# Designing a Minibinder Against the DsbD N-Terminal Domain

## The target and its site

The target is the N-terminal domain of a thiol:disulfide interchange protein, DsbD, from an Acidobacteriota bacterium. DsbD proteins pass reducing power across the bacterial inner membrane to partner proteins.

Target sequence: MKPGAKFTVKLVAQVQEGWHLYSMKHVEDGPVATRIWLAEGQPFQLADAIKGSPPETLQDASFNMEVELYEGEASFLLPLQVAAGAAPGVQTLAVNASYQSCNDKICLPPNAVKVEVPVTIAR

The binder is a 65-residue minibinder.

Starting binder sequence: GNANRPVPQPVRFYVEFSEDDAGGDGKRKRYVVVPPDMTLAEALKQAEEYDDPYAARQLRRLIAQ

In silico complex, binder last:
Amino acid sequence: MKPGAKFTVKLVAQVQEGWHLYSMKHVEDGPVATRIWLAEGQPFQLADAIKGSPPETLQDASFNMEVELYEGEASFLLPLQVAAGAAPGVQTLAVNASYQSCNDKICLPPNAVKVEVPVTIAR
Amino acid sequence: GNANRPVPQPVRFYVEFSEDDAGGDGKRKRYVVVPPDMTLAEALKQAEEYDDPYAARQLRRLIAQ
């Protein structure tokens, strides 16, 4: 990668059978929406909006409202750009996500993950 | 009791990325996160701190089983 270069990474969520993951769509008084972000202080930034795979829309018994959710697999495309002043060498791309999941019996509290990816920046 | 049982981990995340100029072969690589181990009691405490009454109620029910 060179400074200023644009590239795309895909964040994939594998959802266990019988469970579902709520989409990035915020619903007031509803489930916690999936949020994906890059912490400050890394030489990468979003170049455009994050695009999620198409969710299903249905009446959710867990929250007793209409929600968007994923079963099986969800993918989120992150359009990224290397900062113009990025130092050469191996730099860490850190992708943060917070999310909530339920099955037909229980809901788990919102949780968060951090995925660190080494990216080599050339002169 | 059930309070010490591990929380189910039904969602698994990874990032797919190909880095052609890293001296690699251009293949996509997956970077997988292993979630931290958490008990049902810890999850209930978190749900209460986050003010998530729906999750808290369901976790209490699961602990009581």

The site has two parts. One is a strand surface, formed by the target's F7 to V15 and V113 to T120, with Y99 close by. It is rich in valine and other nonpolar side chains. The other is a loop region around I106 to P110, where cysteine, leucine and proline are exposed.

The binder meets the first part with two strands. In strand 1, residues V11, F13, V15 and F17 pack on the target, while R12, Y14 and E16 make backbone-to-backbone H-bonds with target Q14, V12 and K10. Strand 2 adds Y31 and V33. The binder's helices cover the loops, through residues such as A47, Y50, Y54 and L62.

All structures and outcomes below are computed, not measured. Each variant is compared with the template, the best design so far, and its edits are kept only if it is predicted to bind better.

## 1. Q9G and E19N

This variant edits two loop positions, Q9G and E19N, and is predicted to bind worse than the template. In the template, Q9 only grazes target Q16, but the side chain of E19 H-bonds to T120, both to its backbone and to its side chain. In the variant, neither new residue is placed with confidence. A likely factor is that asparagine is shorter than glutamate and uncharged, so it replaces E19 poorly. The template stays as it was.

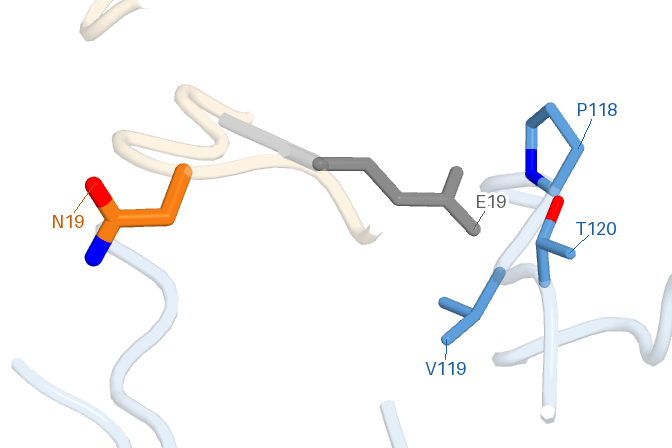
E19N beside target P118, V119 and T120, with the old side chain in gray, the new one in orange and the target's residues in blue. Dashes in these pictures mark polar contacts in a single prediction; the text follows the consensus of the predictions, so the two can differ.

## 2. V11I, Y54F and A55P

The edits are V11I in strand 1 with Y54F and A55P in helix 2, and predicted binding is about the same. I11 reaches further than V11, touching target A13, V15 and S101 as well as Y99. F54 keeps its packing on F63 but loses the side-chain H-bond to the backbone of S62, as expected without a hydroxyl. P55 now packs on P110. Elsewhere, A43 lets go of P109 and P8 trades W19 for L108. Gains and losses seem to cancel, and the template is unchanged.

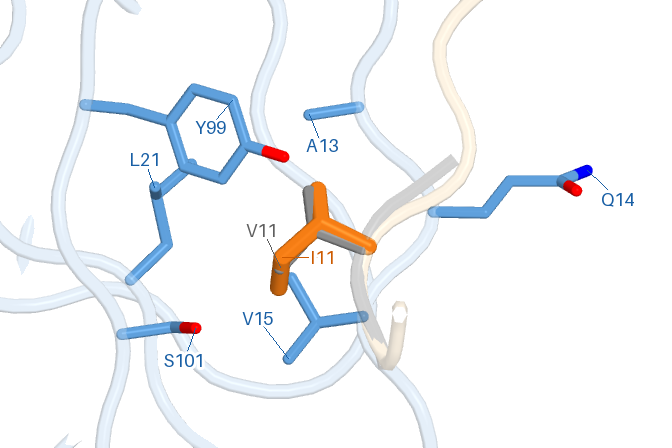
V11I among target A13, Q14, V15, L21, Y99 and S101.

## 3. F13G, A22T and Y31M

Here F13G, A22T and Y31M are made together, and the result is a predicted loss. F13 sits mid-strand and packs on target L11, A13, Y99 and V113; Y31, on strand 2, covers V117 and P118. A22 makes only slight contact with T120. None of the three replacements has a reliable position in the model. Glycine has no side chain to fill the place of F13, which probably contributes, though the edits are not tested separately. The template is kept.

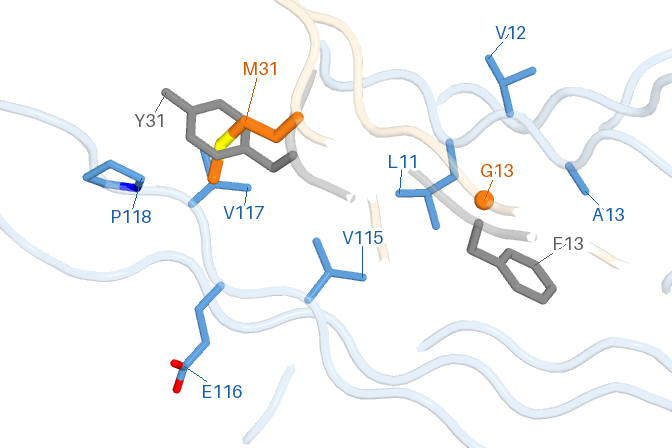
F13G and Y31M near target L11, V12, A13, V115, E116, V117 and P118.

## 4. R12Y, F17L and D21F

This variant combines R12Y and F17L in strand 1 with D21F in the following loop, and it is predicted to bind more tightly. Y12 keeps the backbone H-bond with target Q14 and also packs on that residue. L17 covers less than F17 did, holding only V117. F21, however, packs on M1, F7 and V119, where D21 made only slight contact with M1 and K2. A nonpolar aromatic suits that surface better than a charged aspartate, a plausible part of the gain. The binder also shifts its pose, so no single edit can take the credit. Y12, L17 and F21 enter the template.

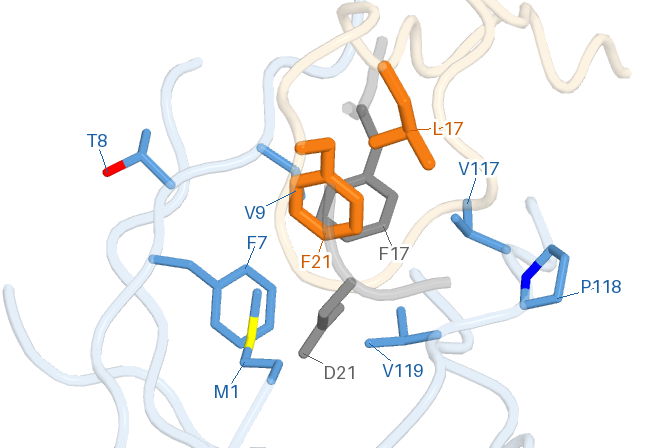
F17L and D21F beside target M1, F7, T8, V9, V117, P118 and V119.

## 5. Y14L, V33Y and L62I

With Y14L, V33Y and L62I, predicted binding is weaker. L14 keeps its backbone H-bond with target V12 and its packing there, but no longer packs on Q14. Y33 still rests on V113 and V115, and I62 still rests on P109, so the edited positions themselves change little. Further along, A22 and G23 lose backbone H-bonds with M1 and T120, while E16 regains one with K10. The contacts do not show which edit is responsible. The template carries on unchanged.

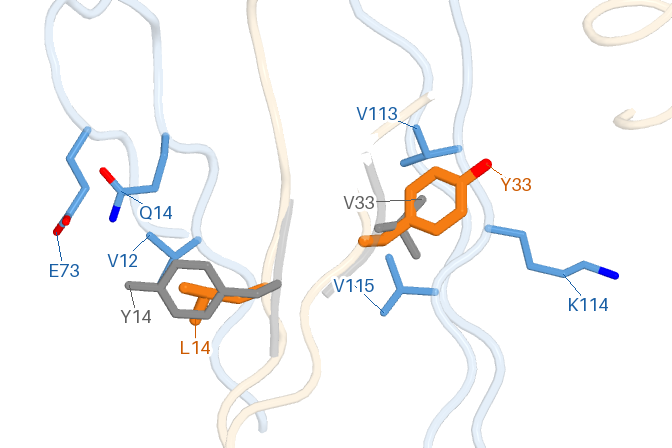
Y14L and V33Y with target V12, Q14, E73, V113, K114 and V115.

## 6. F13W and Y54V

F13W in strand 1 and Y54V in helix 2 together bring a predicted gain. W13 keeps every contact of F13, on target L11, A13, Y99 and V113, and adds L21, F76 and A97. Its larger aromatic surface probably suits this nonpolar pocket. V54 packs on S62 and F63, whereas Y54 in the template leans on H26. Q46 also picks up packing on P109 and a side-chain H-bond to the backbone of P110. The two edits are not separated, but both join the template.

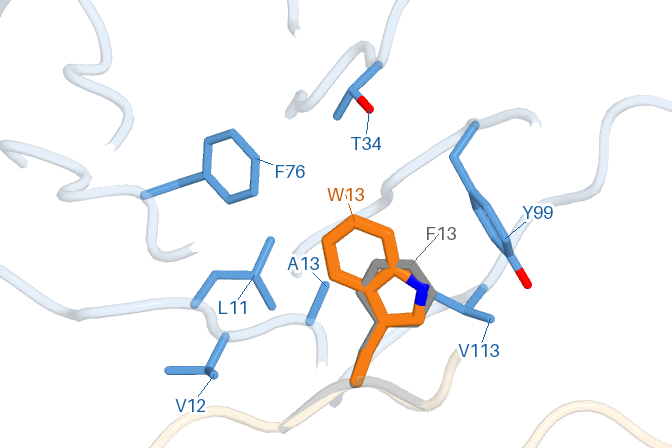
F13W surrounded by target L11, V12, A13, T34, F76, Y99 and V113.

## 7. L17I and Q58T

This variant pairs L17I with Q58T and is predicted to bind far more weakly. I17 moves from target V117 to F7 and V9. Q58, on helix 2, packs on I106 and uses its side chain to H-bond with S62 and with the backbone of C107; T58 holds nothing steadily. Threonine is shorter than glutamine, so it may not reach these partners. G23 also loses its backbone H-bond with T120, and the pose shifts. The template keeps L17 and Q58.

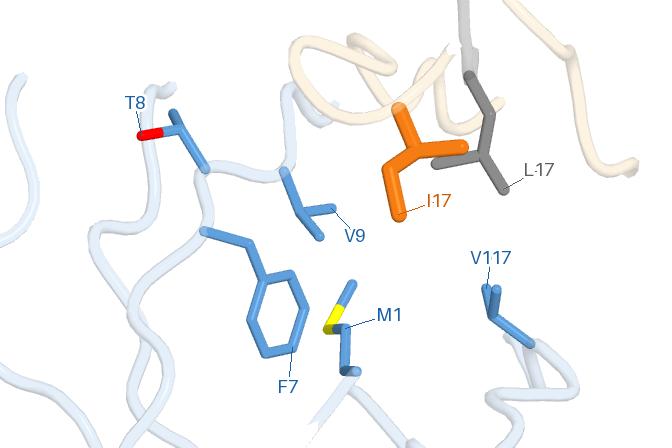
L17I near target M1, F7, T8, V9 and V117.

## 8. Y12R and Q46R

Y12R, which restores the starting residue, is joined by Q46R on helix 1, and the predicted loss is large. R12 retains the backbone H-bond with target Q14 but not the packing on it. R46 still packs on P109, and its H-bond moves from the backbone of P110 to N111. The backbone H-bond between G23 and T120 disappears again. Losing the aromatic ring at position 12 may matter, but this pair alone cannot show it. Neither edit is carried forward.

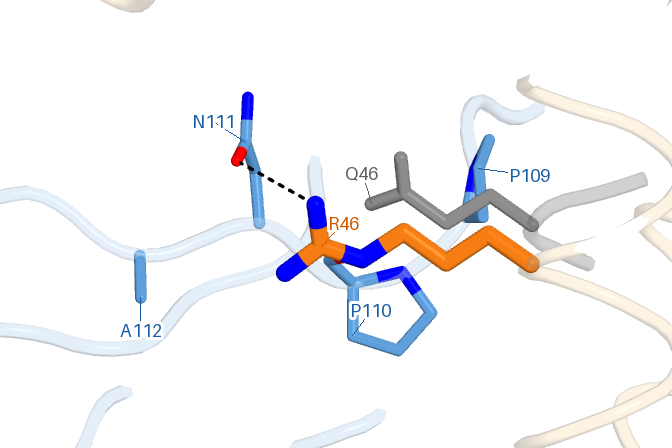
Q46R beside target P109, P110, N111 and A112.

## 9. V11S and A22K

The edits V11S and A22K leave the variant predicted to bind far worse. V11 packs on target V15 and Y99; S11 keeps only V15. K22 has no lasting contact, and A22 had little to lose. On helix 2, V54 and Q58 both let go of S62. Serine is smaller and more polar than valine, a poor match for this nonpolar patch, which may explain part of the loss. The template remains in place.

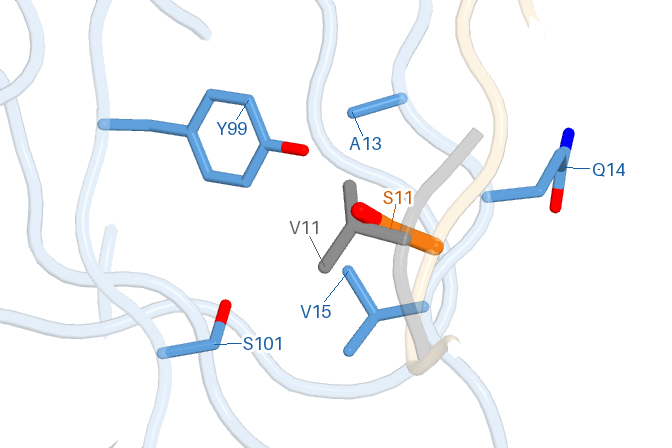
V11S among target A13, Q14, V15, Y99 and S101.

## 10. Y12R and L17I

Y12R now appears with L17I, and predicted binding is much weaker. R12 again keeps the backbone H-bond with target Q14 and loses the packing. I17 touches both V9 and V117, one more residue than L17 does, so its own contacts give no reason for the drop. Elsewhere, G23 loses its backbone H-bond with T120, and A43 and Q46 both come away from P109. Which edit costs more is open. The template is untouched.

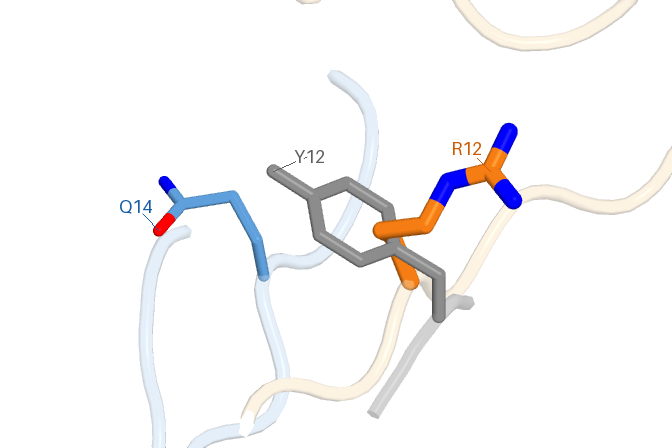
Y12R at target Q14.

## 11. V11H, G23H and D52L

V11H, G23H and D52L are combined here, for a large predicted loss. H11 keeps packing on target V15 and Y99 and even gains an H-bond to S101. H23 loses the backbone H-bond that G23 makes with T120. L52 packs on P110 but gives up D52's H-bond to Q100, which a nonpolar leucine side chain cannot make. The extra H-bond at position 11 evidently does not make up for the rest. All three edits are dropped.

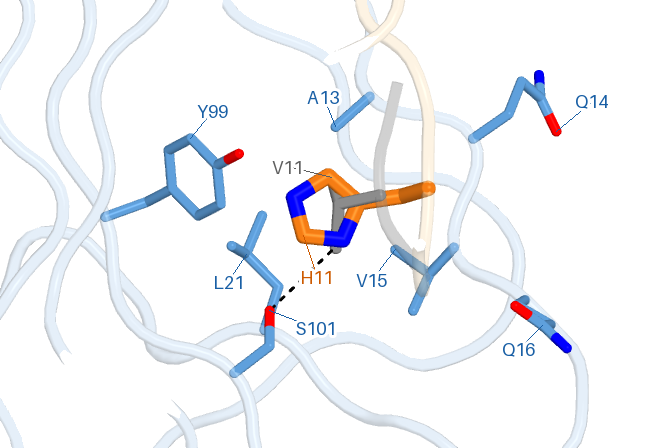
V11H with target A13, Q14, V15, Q16, L21, Y99 and S101.

## 12. L17I and Q46R

Pairing L17I with Q46R gives a variant predicted to bind far more weakly than the template. As before, I17 touches target V9 and V117, and R46 packs on P109 and H-bonds to N111. The damage shows elsewhere: V15 loses L11, G23 loses its backbone H-bond with T120, and Q58 loses its H-bond to S62. Isoleucine is as nonpolar as leucine but branches differently, which may disturb the strand's packing. The template does not change.

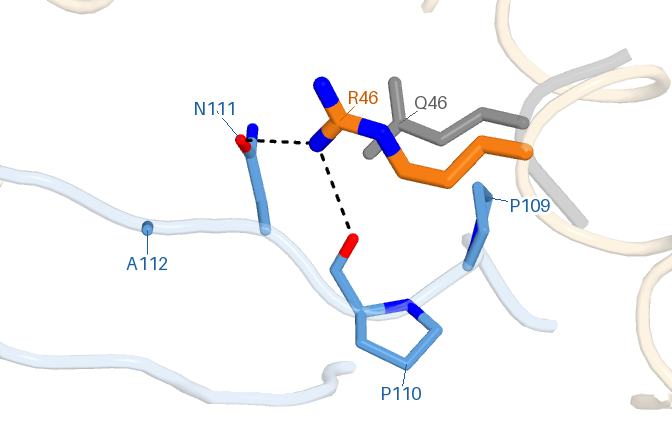
Q46R near target P109, P110, N111 and A112.

## 13. Q9S and Q46R

Q46R returns, this time with Q9S, and the variant is predicted to bind better. S9 has no steady contact, and Q9 only brushed target Q16 and N111. R46 makes the same contacts as in the two earlier variants that carry it: packing on P109 and an H-bond to N111. V7 gains W19, while A43 loses P109. These changes are too small to explain the gain firmly. They do suggest that Q46R was not what sank those earlier variants, which casts more suspicion on Y12R and L17I. S9 and R46 join the template.

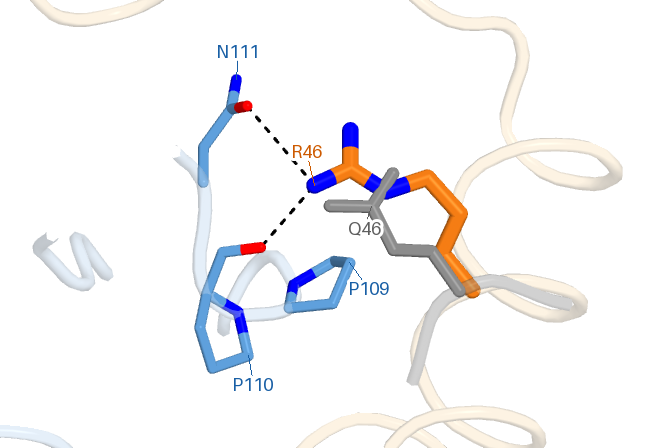
Q46R beside target P109, P110 and N111.

## 14. Y12R, V15A and A22L

Y12R, V15A and A22L together bring a steep predicted loss. This time R12 keeps both its backbone H-bond with target Q14 and its packing there. V15 packs on L11, V115 and V117, but A15 makes only faint contact with them. L22 just grazes P118. Alanine's smaller side chain probably leaves this nonpolar surface poorly filled. Y14 also loses its side-chain H-bond to Q14. The template is retained.

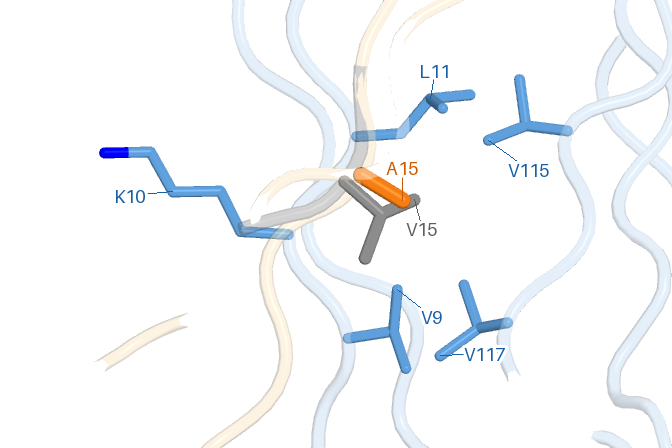
V15A among target V9, K10, L11, V115 and V117.

## 15. L17I and Q58T

The pair L17I and Q58T is tried again, now on the newer template, and is again predicted to bind far worse. I17 touches target F7, V9 and V117, more than L17 does. T58 once more loses I106, S62 and the backbone of C107, consistent with a side chain too short to replace glutamine. R46 leaves P109 for Q16, and the backbone H-bond between G23 and T120 is gone. New contacts from Y50 to Q14 and V15 do not compensate. The template stands.

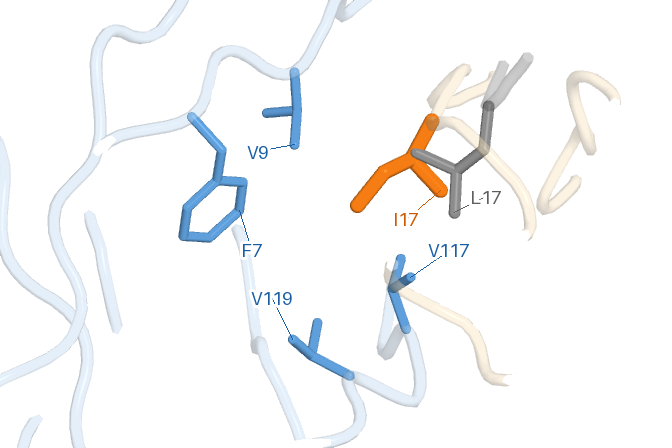
L17I with target F7, V9, V117 and V119.

## 16. V15A, L17I and S18P

V15A, L17I and S18P change three nearby positions, and predicted binding is far weaker. None of the three new residues is placed reliably, so there are no new contacts to read. What is at stake is the template's packing of V15 on target L11, V115 and V117, and of L17 on V117. S18 touches nothing steadily. Proline cannot donate a backbone H-bond, so it could disturb the chain here, but the other two edits are equally suspect. Nothing is carried forward.

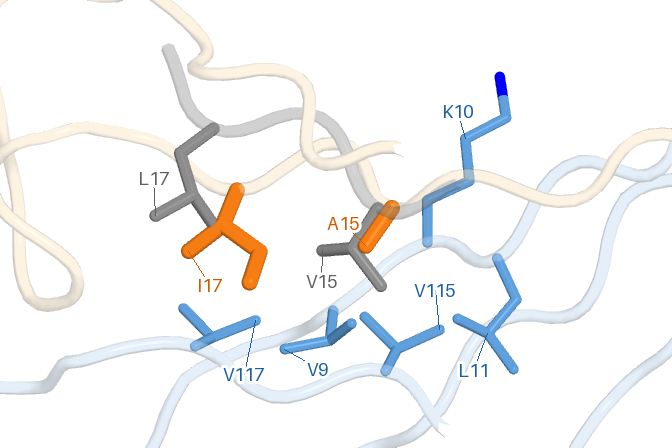
V15A and L17I near target V9, K10, L11, V115 and V117.

## 17. V15A and L17I

With V15A and L17I alone, and S18 left in place, the variant is still predicted to bind far worse. Again the model gives no dependable position for either new residue. The proline is therefore not needed for a large loss: these two strand edits are enough together. A smaller side chain at position 15 fits that result, though the share owed to each edit stays unknown. The template keeps V15 and L17.

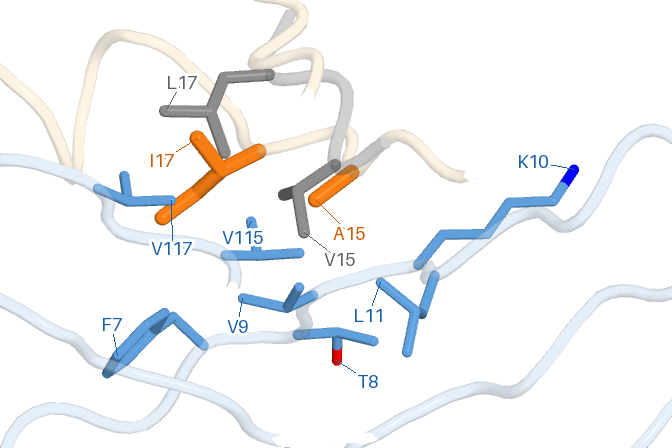
V15A and L17I beside target F7, T8, V9, K10, L11, V115 and V117.

## 18. G23R and R46F

G23R and R46F are the edits, and the outcome is a large predicted loss. In the template, G23 makes a backbone H-bond with target T120, and R46 packs on P109 and H-bonds to N111. Neither R23 nor F46 has a trustworthy placement. Phenylalanine's side chain cannot H-bond to N111, a likely cost, but the bulky, charged R23 may matter as much. The template is unchanged.

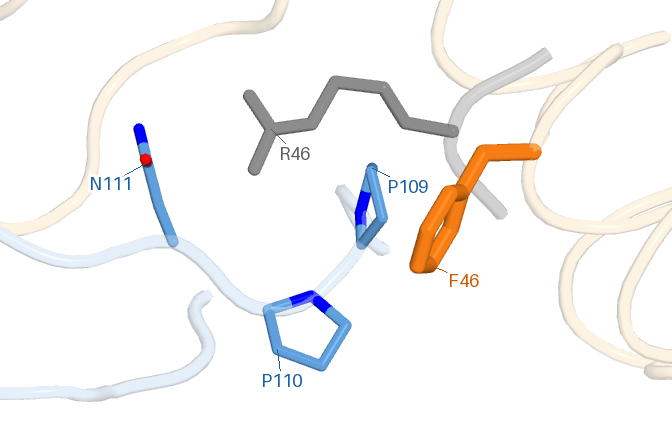
R46F, laid onto the earlier design's pose, near target P109, P110 and N111.

## The final design

The best design overall is the variant from section 13. It differs from the start by Q9S, R12Y, F13W, F17L, D21F, Q46R and Y54V, and is predicted to bind far better.

Final binder sequence: GNANRPVPSPVYWYVELSEDFAGGDGKRKRYVVVPPDMTLAEALKRAEEYDDPVAARQLRRLIAQ

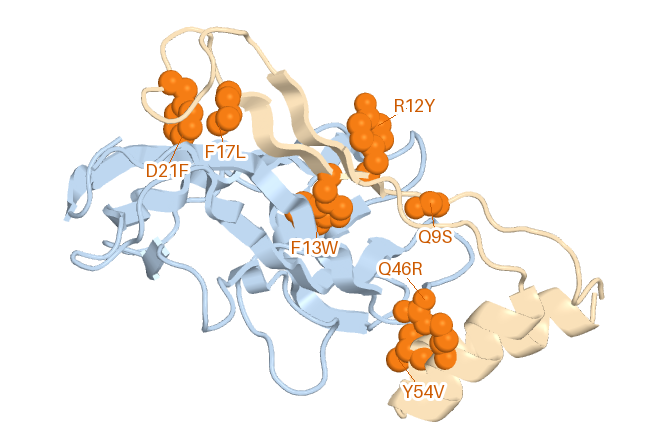
The whole final complex, with the target in pale blue, the binder in pale orange and the side chains that differ from the start as orange spheres.

## What this target wants from a binder

The predictions favor a nonpolar strand 1 laid against the target's valine-rich strands. Position 13 carries the widest contact and favors a large aromatic: tryptophan appears in a gain, glycine in a loss. Position 15 favors valine, since every variant with alanine there falls far behind. Position 11 also favors a nonpolar side chain; isoleucine holds level, while serine and histidine appear only in large losses. At position 17, leucine is the safer choice. Isoleucine always comes with a large loss, even when it touches more of the target, but it is never tested alone.

Tyrosine is favored at position 12, as arginine there accompanies a large loss each time, again never alone. Phenylalanine at position 21 gives the nonpolar patch of M1, F7 and V119 a matching partner. Glycine is worth keeping at position 23, where its backbone meets T120 and both histidine and arginine appear in large losses.

Over the loops, the predictions favor side chains that can H-bond: glutamine at 58 for S62 and C107, arginine at 46 for N111 with packing on P109, and aspartate at 52 for Q100. Valine at 54 fits beside S62 and F63.

What to avoid is shrinking the strand's nonpolar side chains, placing polar ones among them, or trading the helices' H-bonding groups for shorter or nonpolar ones. Most edits came in groups, so these lessons are best held as strong hints and tested one position at a time.